# Side-chain changes at an antibody Fv interface with adenylate kinase

Target, adenylate kinase from Verrucomicrobiota: MNQLRSLNIEHVSLAELIRQEISRGSSLGSTVERTLRQESLLSDETSIALARRWFWSRKPDAGFALTGFPATLLQAKVFDEWLDARDENLTGVIAAADSSESLVEHYRTLGLLLEGEALSAA

Starting Fv: VH: QVQLVQSGAEVKKPGASVKVSCKASGYTPGLPYIHWVRQAPGQGLEWMGRINLSEGKIKYAPRLQDRVTMTRDTSTSTVYMELSSLRSEDTAVYYCARRGYGAGPMEYWGQGTTVTVSS VL: DVVMTQSPLSLPVTLGQPASISCKSSQSLEDEFRERALNWFQQRPGQSPRRLIYEASNRDSGVPDRFSGSGSGTDFTLKISRVEAEDVGVYYCMQYWQFPLTFGQGTRLEIK

The site included a largely acidic helix-to-loop stretch from D84 to N89, a helical patch at R52, R53 and W56, and the loop around P60. Binder residues carry VH or VL, and unprefixed residues belong to the target. Numbering is sequential along each chain, with no antibody scheme applied.

All complexes were modeled, so structures and binding outcomes alike are predictions, not measurements. Each variant was built on and compared with the best design so far, called the template.

## The VH loops around D84 to N89

The predicted verdict on VH P29A/N52S was reduced binding. In the template, VH P29 rested against M1 and VH N52 hydrogen-bonded to N89. The variant gave no reliable pose. Either smaller side chain could have given up a contact, but their effects could not be separated.

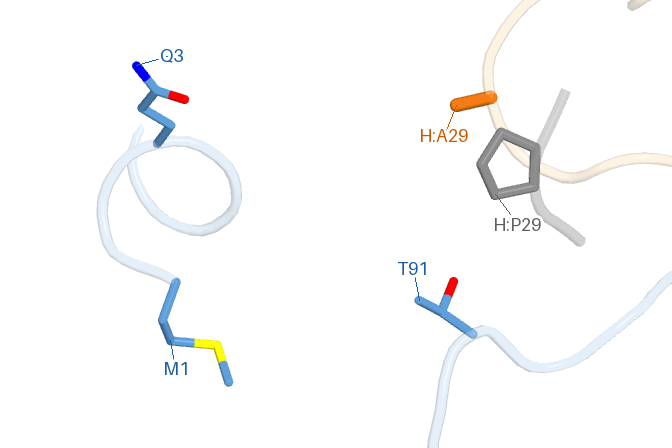
VH P29A near M1, Q3 and T91, with the old side chain gray, the new one orange and target residues blue. Dashes in these pictures mark polar contacts in a single prediction; the text counts only contacts that most of the models share.

VH P105G was expected to lower affinity. The proline only grazed D87, and the glycine variant could not be placed confidently on the target. So small a contact explained little. Glycine removes both bulk and backbone restraint, so CDR-H3 may have been less well supported.

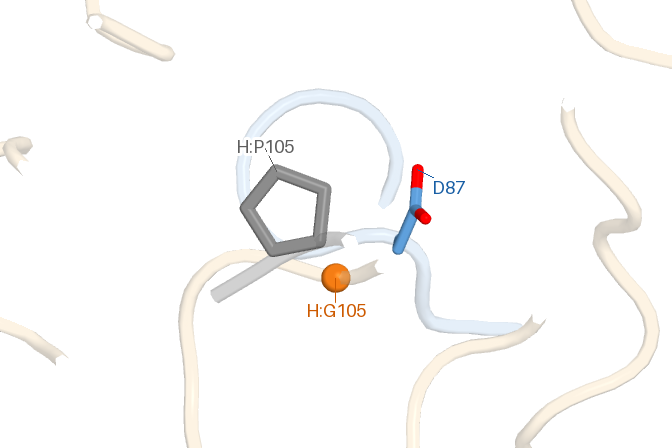
VH P105G beside D87.

VH N52L likely made the Fv a much looser binder in the prediction, and no dependable pose emerged. Leucine is close to asparagine in size but lacks the amide that hydrogen-bonded to N89. A branched hydrocarbon was probably a poor fit against that polar side chain.

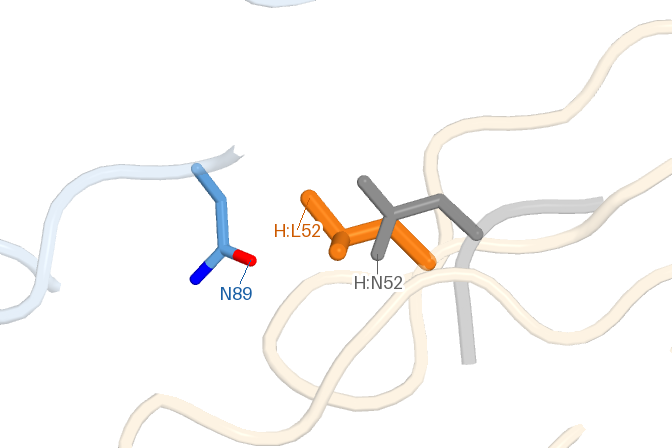
VH N52L beside N89.

The double change VH T28D/A103R was predicted to leave affinity about the same, and it was not kept. Neither residue at VH 28 made a lasting target contact. VH R103 packed against P60, as the alanine had, and added a hydrogen bond to the R58 backbone. It also lay against the like-charged R86, while VH R99 lost its bond to the P60 backbone. These gains and costs may have canceled.

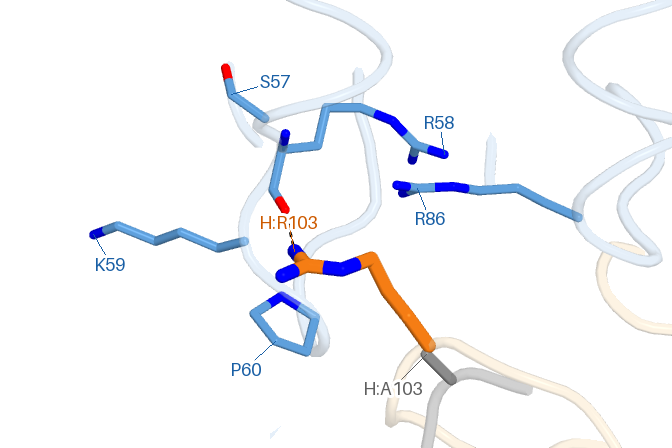
VH A103R with S57, R58, K59, P60 and R86.

For VH P32K/R50Q, the computed verdict was sharply reduced binding, with no trustworthy pose. VH P32 had packed against N89, while VH R50 had formed a salt bridge with D87 and a hydrogen bond to the D84 backbone. Removing a positive charge beside two aspartates was a plausible cost, although the lysine could also have contributed.

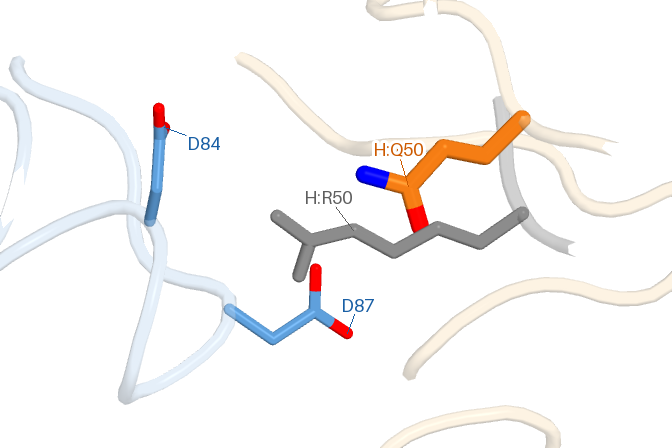
VH R50Q with D84 and D87.

VH Y33K was expected to lower affinity substantially. The tyrosine had hydrogen-bonded to D84 and packed against D87, and the lysine variant had no convincing placement. Positive charge alone apparently could not replace the ring and hydroxyl, even on this acidic surface. The starting Fv remained the template.

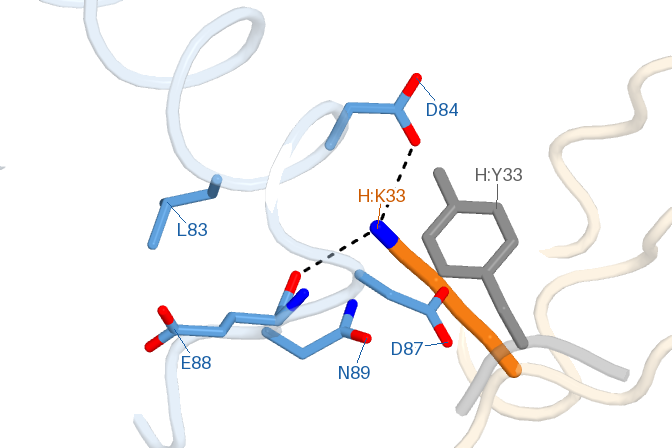
VH Y33K with L83, D84, D87, E88 and N89.

## CDR-H3 and the helical patch

VH P105F/VL F33Y made the Fv a tighter binder in the prediction, and the pair became part of the template. Where proline had only brushed D87, VH F105 packed against both R86 and D87. VL Y33 kept the contacts with R52 and W56, though not R53 in this model, and VH R99 lost its bond to the P60 backbone. Broader packing at VH 105 was a reasonable explanation, but neither change was tested alone.

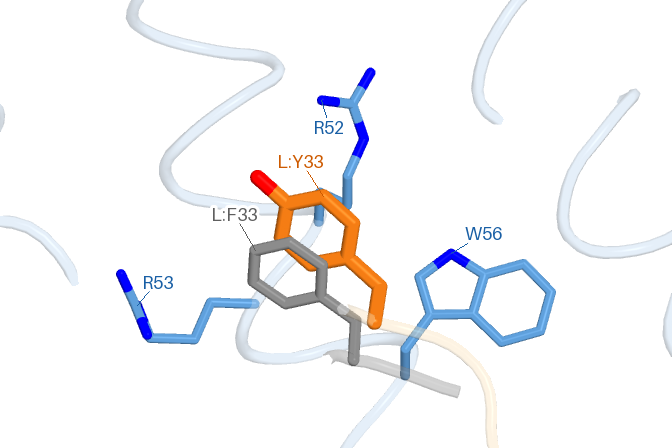
VL F33Y with R52, R53 and W56.

The VH Y101E change had little effect on modeled affinity and was not carried forward. In this template the tyrosine only skimmed R5, P60 and D61, and glutamate skimmed the last two. Such light contact may explain why very different side chains were tolerated.

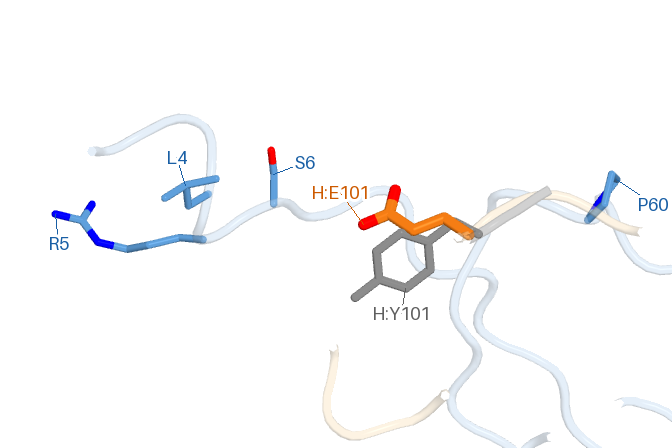
VH Y101E with L4, R5, S6 and P60.

## CDR-H2 and CDR-H1 near N89 and D87

The predicted verdict on VH E55I was improved binding, and this variant became the template. Glutamate had been making only marginal contact with N89, whereas isoleucine packed against L110. VH R99 shifted its packing from D87 to E88, and VH N52 lost its hydrogen bond to N89. The new hydrophobic contact seemed to outweigh that loss, which also suggested that VH N52L had cost more than just a hydrogen bond.

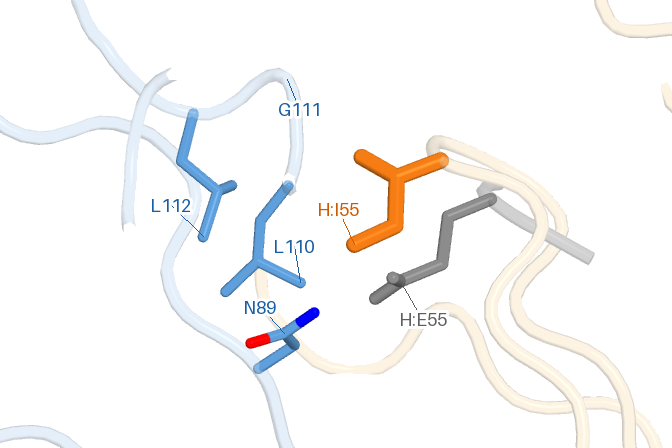
VH E55I with N89, L110, G111 and L112.

VH H35R was expected to weaken affinity greatly. Histidine had both hydrogen-bonded to D87 and packed against it. Arginine replaced those contacts with a salt bridge, and the packing of VH R99 moved from E88 back to D87. The longer side chain probably fit this spot poorly despite its complementary charge.

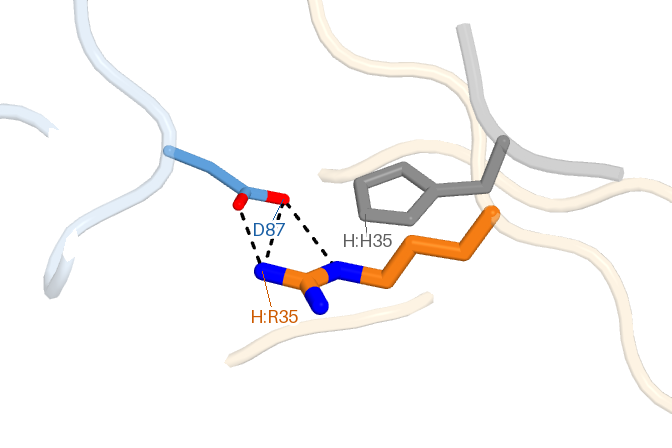
VH H35R beside D87.

## CDR-L1 against W56

VL Y33G left the Fv a far looser binder than the template in the calculation. The tyrosine lay against R52, R53 and W56 in this template, while glycine barely reached R52 and W56. A new salt bridge from VL D31 to R52 did not compensate. Phenylalanine and tyrosine had both packed here, suggesting that the patch favored a broad ring against its tryptophan and arginines.

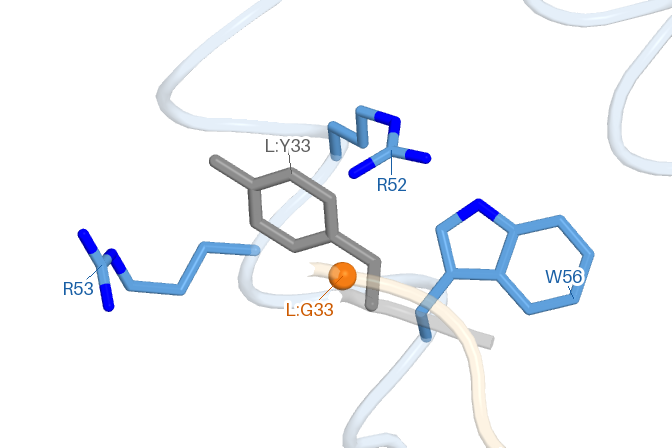
VL Y33G with R52, R53 and W56.

The VL R34I change roughly preserved predicted affinity, so the template kept its arginine. Both side chains packed against W56, suggesting that contact surface mattered more here than charge. VL Y96 gained packing and a backbone hydrogen bond with R86, and VH N52 regained its bond to N89, without a net benefit.

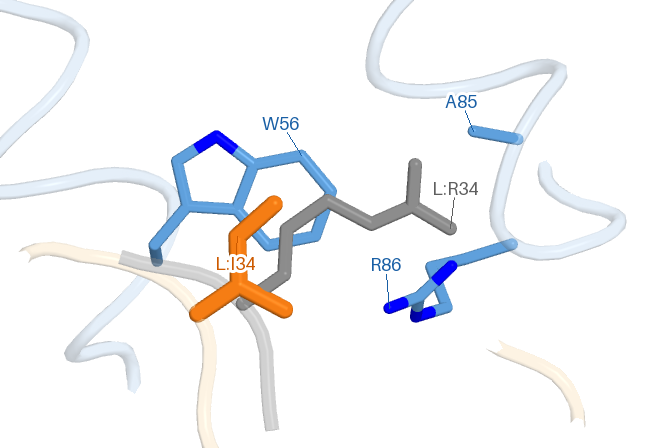
VL R34I with W56, A85 and R86.

## VH contacts at E88 and N89

For VH R99H, the modeled verdict was much weaker binding, and no reliable pose was found. The arginine had formed a salt bridge with E88 and hydrogen bonds to the backbones of P60 and R86. Histidine, shorter and mostly neutral, probably could not span those partners.

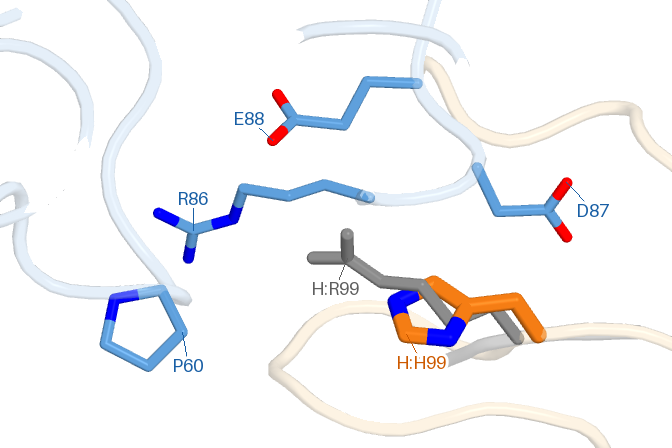
VH R99H with P60, R86, D87 and E88.

VH P32M was expected to raise affinity and joined the template. Proline had simply packed against N89, whereas methionine hydrogen-bonded to it through the backbone. VH N52 also gained packing and a hydrogen bond with N89, while VH L31 lost its packing against E88. Proline lacks a backbone NH, so the benefit may have come more from removing it than from methionine itself. The earlier lysine here was no clean test of that idea, since it came with VH R50Q.

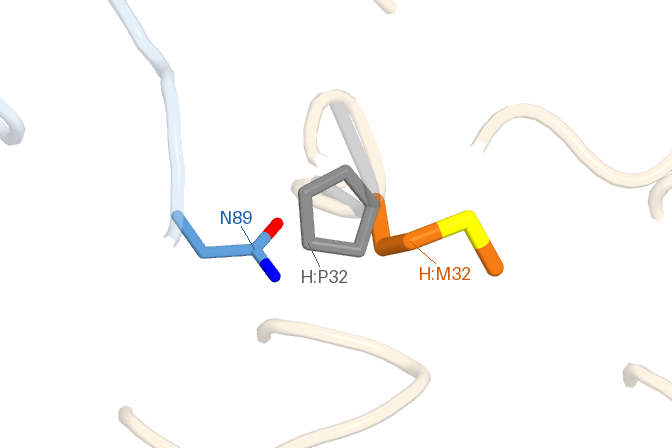
VH P32M beside N89.

The VH G30K change compromised predicted affinity and was dropped. Glycine had made a backbone-to-backbone hydrogen bond with N89, but lysine found no consistent partner. VH M32 lost its bond to N89, VH N52 its packing there, and VH Y33 its packing against E88, although VH L31 picked up N89 and T91. Glycine may have allowed a loop shape that supported several neighboring contacts.

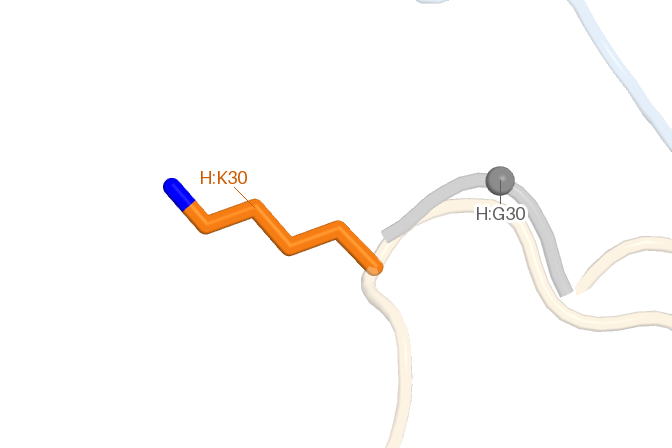
VH G30K, with the old binder superimposed on the new pose.

## The whole interface

The best design carried VH P32M/E55I/P105F and VL F33Y. It was predicted to bind far better than the starting Fv, with a confidently modeled interface.

Final Fv: VH: QVQLVQSGAEVKKPGASVKVSCKASGYTPGLMYIHWVRQAPGQGLEWMGRINLSIGKIKYAPRLQDRVTMTRDTSTSTVYMELSSLRSEDTAVYYCARRGYGAGFMEYWGQGTTVTVSS VL: DVVMTQSPLSLPVTLGQPASISCKSSQSLEDEYRERALNWFQQRPGQSPRRLIYEASNRDSGVPDRFSGSGSGTDFTLKISRVEAEDVGVYYCMQYWQFPLTFGQGTRLEIK

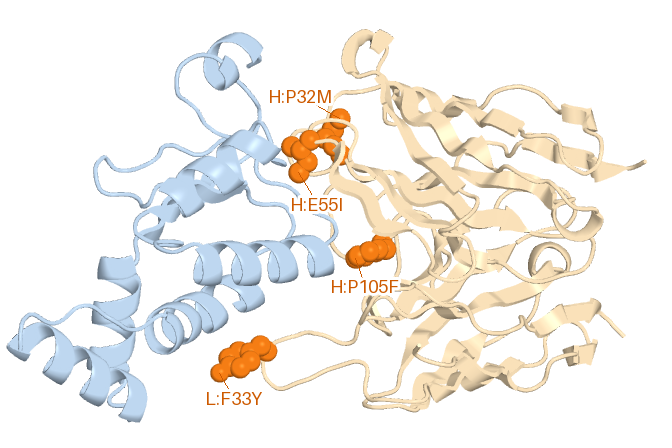
The final complex, with the target pale blue, the binder pale orange and side chains that differ from the start as orange spheres.

The predictions favored a closely fitted polar network around D84, D87 and E88. That meant tyrosine at VH 33, histidine at VH 35 and arginine at VH 99, supported by salt bridges from VH R50 and VH K57. Around N89, they favored glycine at VH 30, an available backbone NH at VH 32 and a small amide at VH 52.

The preferred packing came from a hydrophobic side chain at VH 55, although its L110 contact did not persist in the final model, and from aromatic rings at VL 33 and probably VH 105. VH 101 and VL 34 tolerated the replacements tried. The changes to avoid were glycine at VL 33 or VH 105, leucine at VH 52, a shorter side chain at VH 99, and positive charge added at the expense of a well-fitted residue.